Designing a nanobody against a Burkholderiales transcriptional regulator

The target was a transcriptional regulator from Burkholderiales, possibly a single domain of the full protein. Its binding site was largely helical and mixed hydrophobic side chains with polar and charged ones. The binder was a nanobody of 119 residues, numbered here sequentially along the chain, as is the target. All structures and effects on binding were computed, and none was tested by experiment.

Target sequence: MAKPHDLHLFDWNKMIDSFHKESDRGAAVLVGGFVENYLGVYLQSLVVDLKVAEDLFQAVGPLSSFNQRIAVARAFGFISKGDYDDLNLIRRIRNHFAHHPLEASFSASPVAQLATRLSEQKTASESHLNSLEERNKLAYLYSCAQLCGRLHLRMEKREKAAEETRR

Starting nanobody: QVQLVESGGGLVQAGGSLRLSCGASGTDVFFVTMGWYRQASGKQRELVASIVGSDSTKYADSVKGRFTISRDNAKNTVYLQMNSLKPEDTAVYYCKATALVGLRLEKYWGQGTQVTVSS

Backbone model:
């Protein structure tokens, strides 16, 4: 098996390749789901007792949902306040698209208002894509990718520290 | 098509400083991670520093406290400030980026810039 961090970069593209056509709903739900899963992987990388940890992530366990993962990660300081805010916005946007399959869009309430608060909104606004829908979609995608990148970096730093302690 | 171009390498005396720059070009590209690797003659390429976003950084132990990675999102550029240079820092320095192109994550490498630190 490749290292977990390598598999996660690989899994992003495998997720994208396994999908047929990318609608706004598809992108929002699938990319948001990837972030939920990656946060789960990050939390698992922090556990000491792997057998006990499996029960945490099972259905109805305390880390079985996106909201629970975000809350625990922030409460124990495993993610920054900025990450926490972005993750909650991502969760709410993903959930809205999931529950309103015919009506949700990045240009409509409530998604548009949530997207204006994402950390990468400024970057998306500078992309020269001038529609509100495209800017908000990019803000969502960029924020998701940056979050995965930050979690990836933290896992790498932790892995390196653990190796040095064993030496 | 994304291209990474390094600059700022050269010859410097031990104890001196250099600032490497890596400019990135491309349409509809969002850079998730950027970083610097180096390869000394006869050695494997090794990570020197990486950055995610504006301030999430990682450094090799051999350069901590001497090198600083930073990023200018407005110029789409990453920098490596190298201080207190030592002969063992002599290497070809490569810029690396992971970027979103559409929805896919793609990896890019620059062609490298030589840094030579003389005693």
């Amino acid at each position: 098996m490749a290292k977990p961090h390598d598999l996660h970069l690989f899994d992003w593209n495998k997720m994208i390749d396994s999908f047929h056509k990318e609608s706004d709903r598809g992108a929002a739900v699938l990319v948001g789901g990837f972030v939920e899963n990656y946060l789960g992987v990050y939390l698992q990388s922090l556990v000491v007792d792997l057998k006990v940890a499996e029960d945490l992530f099972q259905a109805v366990g305390p880390l079985s949902s996106f909201n629970q993962r975000i809350a625990v990660a922030r409460a124990f300081g495993f993610i920054s306040k900025g990450d926490y805010d972005d993750l909650n916005l991502i969760r709410r946007i993903r959930n809205h698209f999931a529950h309103h399959p015919l009506e949700a869009s990045f240009s409509a309430s409530p998604v548009a208002q949530l997207a204006t608060r994402l950390s990468e909104q400024k970057t998306a606004s500078e992309s020269h894509l001038n529609s509100l829908e495209e800017r908000n979609k990019l803000a969502y995608l960029y924020s998701c990718a940056q979050l995965c990148g930050r979690l990836h970096l933290r896992m790498e730093k932790r892995e390196k520290a653990a190796e040095e302690t064993r030496r | 098509q994304v291209q990474l171009v390094e600059s700022g390498g050269g010859l410097v005396q031990a104890g001196g400083s250099l600032r490497l720059s890596c400019g990135a070009s491309g349409t509809d590209v969002f850079f998730v991670t950027m970083g610097w690797y180096r390869q000394a003659s006869g050695k494997q390429r090794e990570l020197v520093a990486s950055i995610v976003g504006s301030d999430s950084t990682k450094y090799a132990d051999s350069v901590k406290g001497r090198f600083t990675i930073s990023r200018d999102n407005a110029k789409n550029t990453v920098y490596l400030q190298m201080n207190s240079l030592k002969p063992e820092d002599t290497a070809v320095y490569y810029c690396k980026a992971t970027a979103l192109v559409g929805l896919r994550l793609e990896k890019y490498w620059g062609q490298g810039t030589q840094v030579t630190v003389s005693s």

In the starting model, CDR1 lay near the target's Y142 and Q146, CDR2 followed the helix from Q146 to K157, and CDR3 reached W12, N13, D17 and L141. Each variant was built on the best design so far, called the baseline, and compared with it.

1. For G53->L/L105->P, the predicted direction of binding was steeply downward. The variant could not be placed reliably on the target. In the baseline, the backbone of G53 hydrogen-bonded to the target's Q146, while L105 lay against W12 and made a backbone hydrogen bond to N13. Leucine may have crowded the close approach that glycine allowed, and proline lacks a backbone NH and restricts loop shape. Either change could have been responsible.

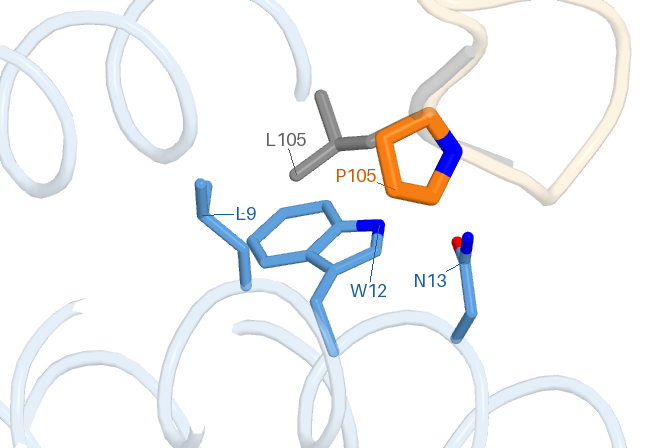
L105->P is overlaid on the baseline pose near target L9, W12 and N13, with the old side chain gray, the new one orange and target residues blue. Dashes in these pictures mark polar contacts in a single prediction; the description keeps to bonds found in a majority of the models.

2. With F30->Y/V32->L engineered into CDR1, the nanobody was predicted to be a much looser partner. No dependable pose emerged. F30 had rested among the target's E120, T123, Y142 and Q146, and V32 against A145 and Q146. Both changes added bulk, which suggested that this part of the interface had little room to spare.

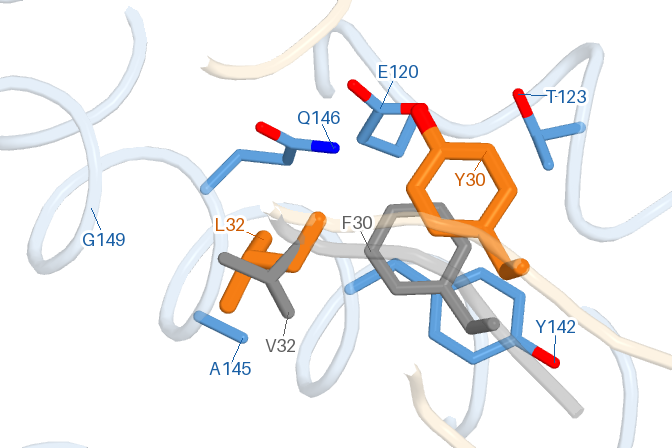
F30->Y/V32->L is overlaid on the baseline pose among target E120, T123, Y142, A145, Q146 and G149.

3. Modeled binding after V52->H/R104->K deteriorated sharply. The position of the nanobody became uncertain. V52 in CDR2 had sat against the target's G149 and R150, where the glycine leaves a shallow spot suited to a compact nonpolar group. R104 in CDR3 had lain along the target's N13 and formed a salt bridge with D17. Lysine keeps the charge but lacks arginine's reach and flat, hydrogen-bonding tip, so either change may have spoiled the fit.

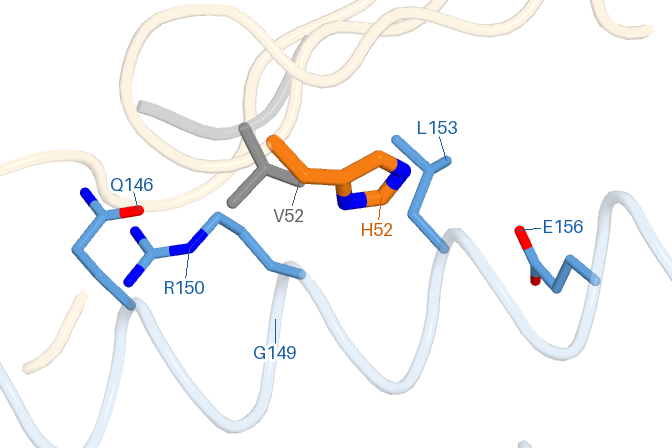
V52->H is overlaid on the baseline pose beside target Q146, G149, R150, L153 and E156.

4. In terms of predicted binding, T33->S/K58->Y was a large improvement over the baseline. Position 33 in CDR1 made no lasting target contact with either side chain. In CDR2, K58 had touched the target's L153 and K157 and formed a salt bridge with E156, whereas Y58 lay against K157 and K160. Replacing a positive charge beside these lysines with a ring that could cover their aliphatic stems may have outweighed the lost salt bridge. Elsewhere, the binder's T98, L105 and K107 gained contact with the target's F10, and S56 eased away from R150. The gain could not be assigned to one change, and both were carried into the new baseline.

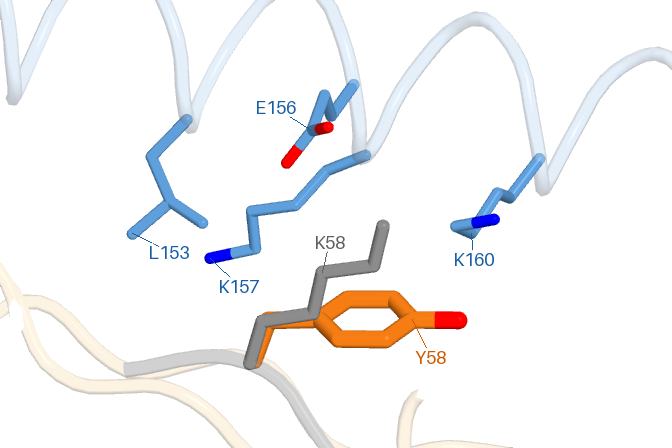
K58->Y is shown with target L153, E156, K157 and K160.

5. The F31->D/Y58->S variant was set against this baseline, and its computed binding was inferior. F31 in CDR1 had only grazed the target's Q146, while D31 made a backbone hydrogen bond to it. S58 touched the target's L153 and K157 but no longer K160. The binder's V52 and S56 also gained contact with Q146 and R150, respectively. These additions brought no net benefit, perhaps because serine covered much less of the helix than tyrosine had.

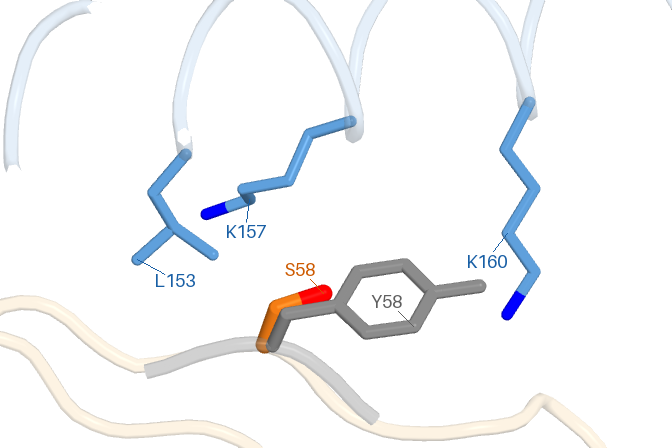
Y58->S is shown with target L153, K157 and K160.

6. Grafting Y58->L/L103->F onto the baseline improved its predicted grip on the target. L58 gave up the target's K160 but nestled against L153, E156 and K157, a plausible match between a leucine and the nonpolar parts of those side chains. In CDR3, F103 kept the backbone hydrogen bond to the target's W12 and the contacts with I16 and L141, while losing the one with E22. A flat aromatic ring may have suited that hydrophobic patch, although its contribution was not isolated. This variant became the baseline, carrying S33, L58 and F103.

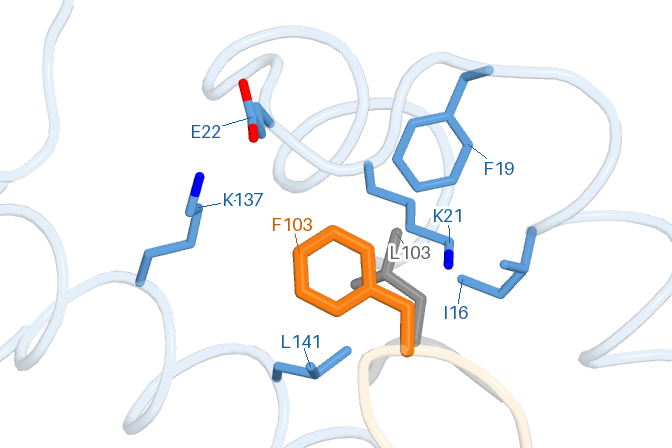
L103->F is shown with target I16, F19, K21, E22, K137 and L141.

7. F31->L/L100->H sent predicted binding sharply downward. L100 in CDR3 had filled a hydrophobic hollow formed by the target's W12, L141, Y142 and A145, but H100 touched only Y142. The binder's F30, V32 and T98 also lost their respective contacts with Q146, A145 and F10. A new backbone hydrogen bond from L31 to the target's Q146 and a contact between K107 and the target's L9 did not compensate. The likeliest explanation was that polar histidine fitted the hollow poorly and unsettled its neighbors.

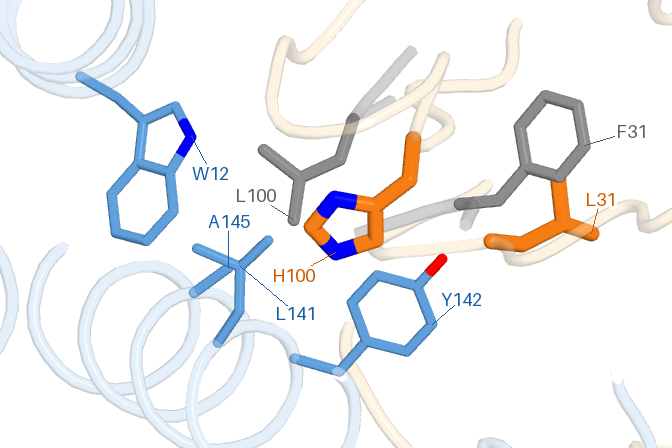
F31->L/L100->H is shown with target W12, L141, Y142 and A145.

8. Introducing L58->W/R104->H was expected to make the nanobody a far looser partner. The modeling settled on no reliable complex. Tryptophan may have been too large for the place L58 held beside the target's L153, E156 and K157, although tyrosine had been accommodated at this position. Histidine, short and mostly uncharged, was also unlikely to reproduce the salt bridge from R104 to the target's D17.

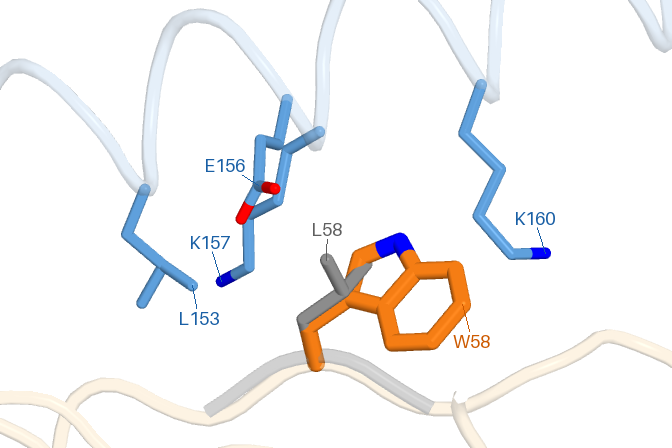
L58->W is overlaid on the baseline pose beside target L153, E156, K157 and K160.

9. Computed binding after S56->P/R104->S deteriorated greatly. The variant had no well-defined placement. S56 had merely brushed the target's R150 and L153, so little direct contact was at stake, though proline could have distorted CDR2. Serine at 104 had neither the length to lie along the target's N13 nor the charge to pair with D17.

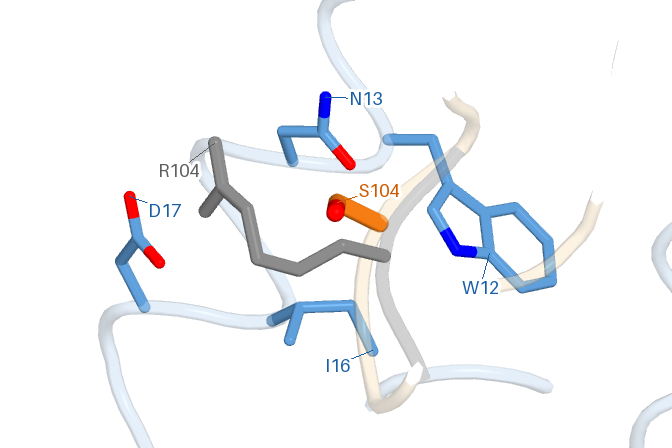
R104->S is overlaid on the baseline pose near target W12, N13, I16 and D17.

10. V52->M/L105->I was neither a gain nor a loss in predicted binding. The nanobody, however, adopted a different pose. V52 had lain against the target's G149, R150 and L153, whereas M52 met L129. L105 had touched the target's L9, F10 and W12 and hydrogen-bonded to N13, whereas I105 met T123, Y142 and Q146. The similar outcome therefore did not show that these side chains were interchangeable in the original arrangement, and the baseline was kept.

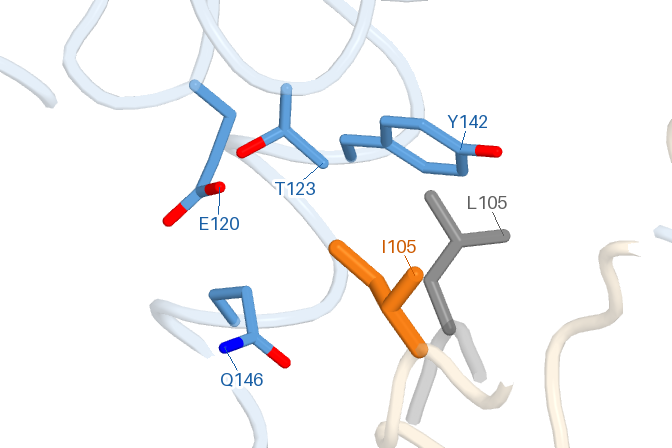
L105->I is shown near target E120, T123, Y142 and Q146, with the old binder overlaid on the new pose.

11. The V52->P/L58->K variant was compared with the baseline, and its modeled binding was far inferior. No trustworthy pose was found. Lysine returned a positive charge to the neighborhood of the target's K157. Since the starting design had docked with K58, suspicion fell more heavily on proline, which may have bent CDR2 where V52 met the target's G149, R150 and L153.

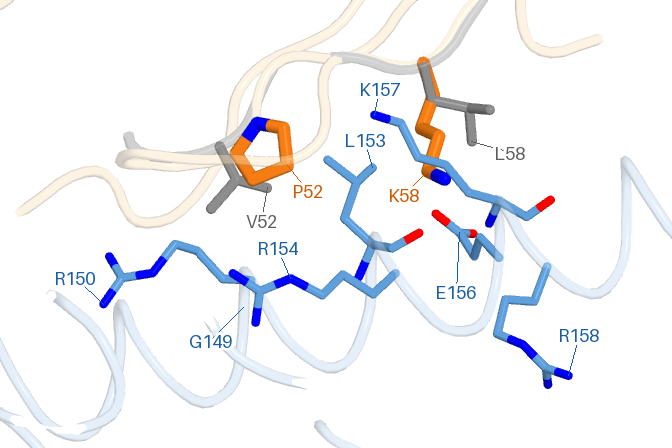
V52->P/L58->K is overlaid on the baseline pose along target G149, R150, L153, R154, E156, K157 and R158.

12. Adding V32->T/R104->L greatly loosened the predicted grip. The complex could not be modeled with confidence. Threonine matched valine in shape but would have put a hydroxyl near the target's nonpolar A145, and leucine at 104 could not form a salt bridge with D17. Lysine, histidine, serine and leucine at 104 had each accompanied the loss of a clear pose. This pointed to a need for arginine itself, although a second change was present every time.

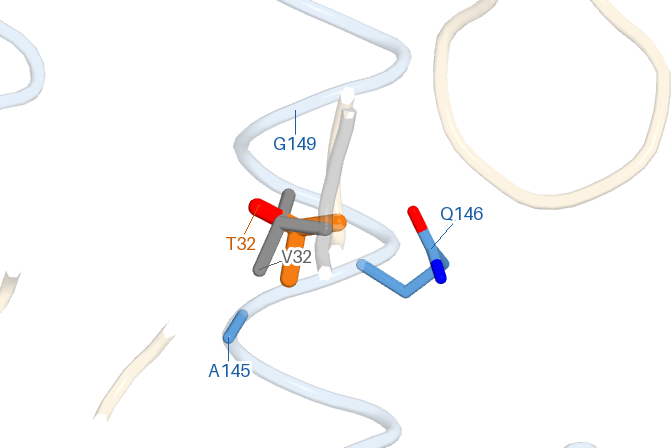
V32->T is overlaid on the baseline pose near target A145, Q146 and G149.

13. With S56->G/L105->Q, computed binding moved strongly downward. G56 still skimmed the target's L153, though no longer R150. Q105 preserved the contact with the target's W12 and the backbone hydrogen bond to N13 but lost L9 and F10, and the binder's T98 and K107 lost F10 as well. Leucine's nonpolar tip thus seemed to help hold CDR3 on this hydrophobic patch, though added flexibility from glycine may also have mattered.

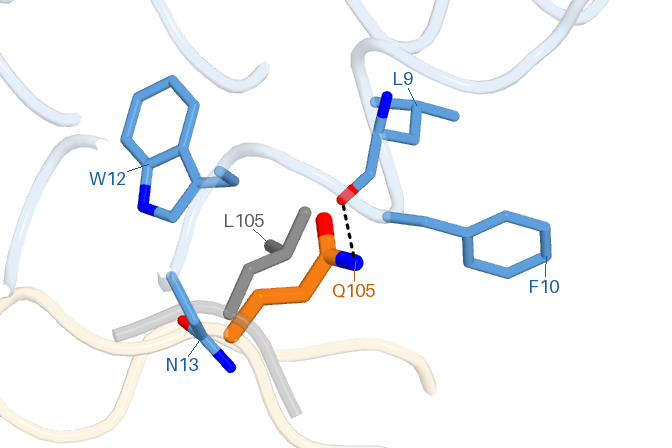
L105->Q is shown with target L9, F10, W12 and N13.

14. T57->V/G102->P was predicted to make the nanobody a much weaker partner. V57 in CDR2 retained the backbone hydrogen bond to the target's K157. G102 in CDR3 had made only marginal contact with the target's L141, and P102 made no consistent contact. These small differences did not explain so large a decline. Proline may have strained a turn that needed glycine's freedom.

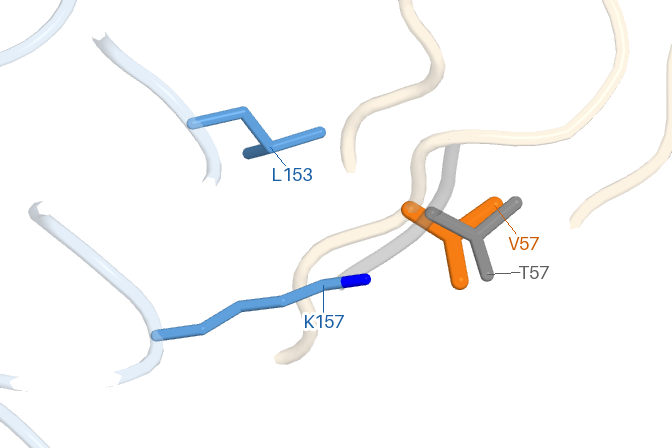
T57->V is shown with target L153 and K157.

15. In terms of modeled binding, F30->Y/V52->N was a large step backward. Y30 stayed against the target's T123 and Y142 and formed hydrogen bonds to E120 and Q146. N52 kept the target's R150 but lost G149 and L153. The new hydrogen bonds may simply have replaced bonds to water, while asparagine gave up useful nonpolar contact. Both variants containing Y30 fared poorly, so the tyrosine itself could not be cleared.

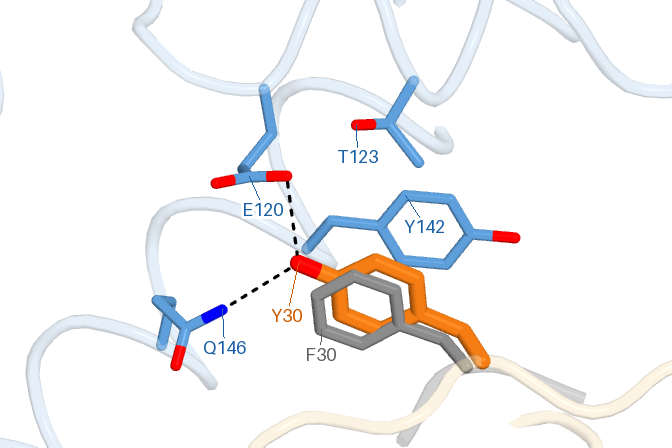
F30->Y is shown with target E120, T123, Y142 and Q146.

The best design overall was variant 6, which differed from the start by T33->S/K58->L/L103->F. It was predicted to bind far better than the starting nanobody, and its interface was modeled with confidence.

Final nanobody: QVQLVESGGGLVQAGGSLRLSCGASGTDVFFVSMGWYRQASGKQRELVASIVGSDSTLYADSVKGRFTISRDNAKNTVYLQMNSLKPEDTAVYYCKATALVGFRLEKYWGQGTQVTVSS

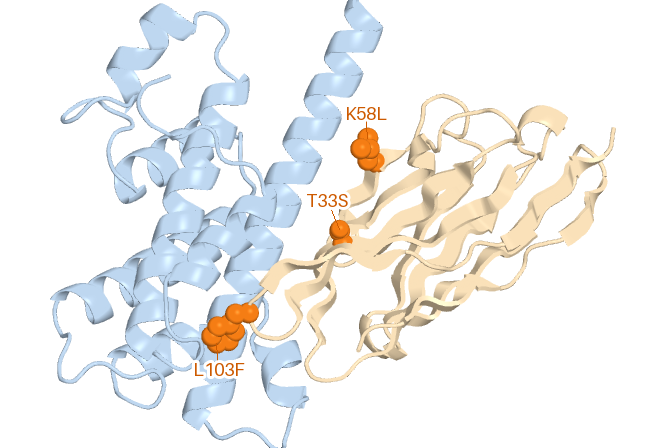
The whole final complex is shown with the target pale blue, the binder pale orange and the side chains that differ from the start as orange spheres.

The predictions favored a binder whose CDR3 covered the target's hydrophobic surface: L100 in the hollow of W12, L141, Y142 and A145, F103 against I16 and L141, and L105 against L9, F10 and W12, with T98 and K107 also on F10. Backbone hydrogen bonds to the target's W12 and N13 and the salt bridge from R104 to D17 completed this region. Along the helix from the target's Y142 to K157, they favored phenylalanine at binder position 30, compact valines at 32 and 52, and a fairly large uncharged residue at 58, with leucine in the best design and tyrosine also workable. The backbones of the binder's G53 and T57 hydrogen-bonded to Q146 and K157.

Because changes always came in pairs, these preferences remain inferences. The predictions argued against polar side chains at binder positions 32, 52, 100 and 105, extra bulk at 30, 32 and 53, any of the tested replacements for R104, and proline in the contacting loops. New hydrogen bonds did not rescue variants that gave up close nonpolar fit.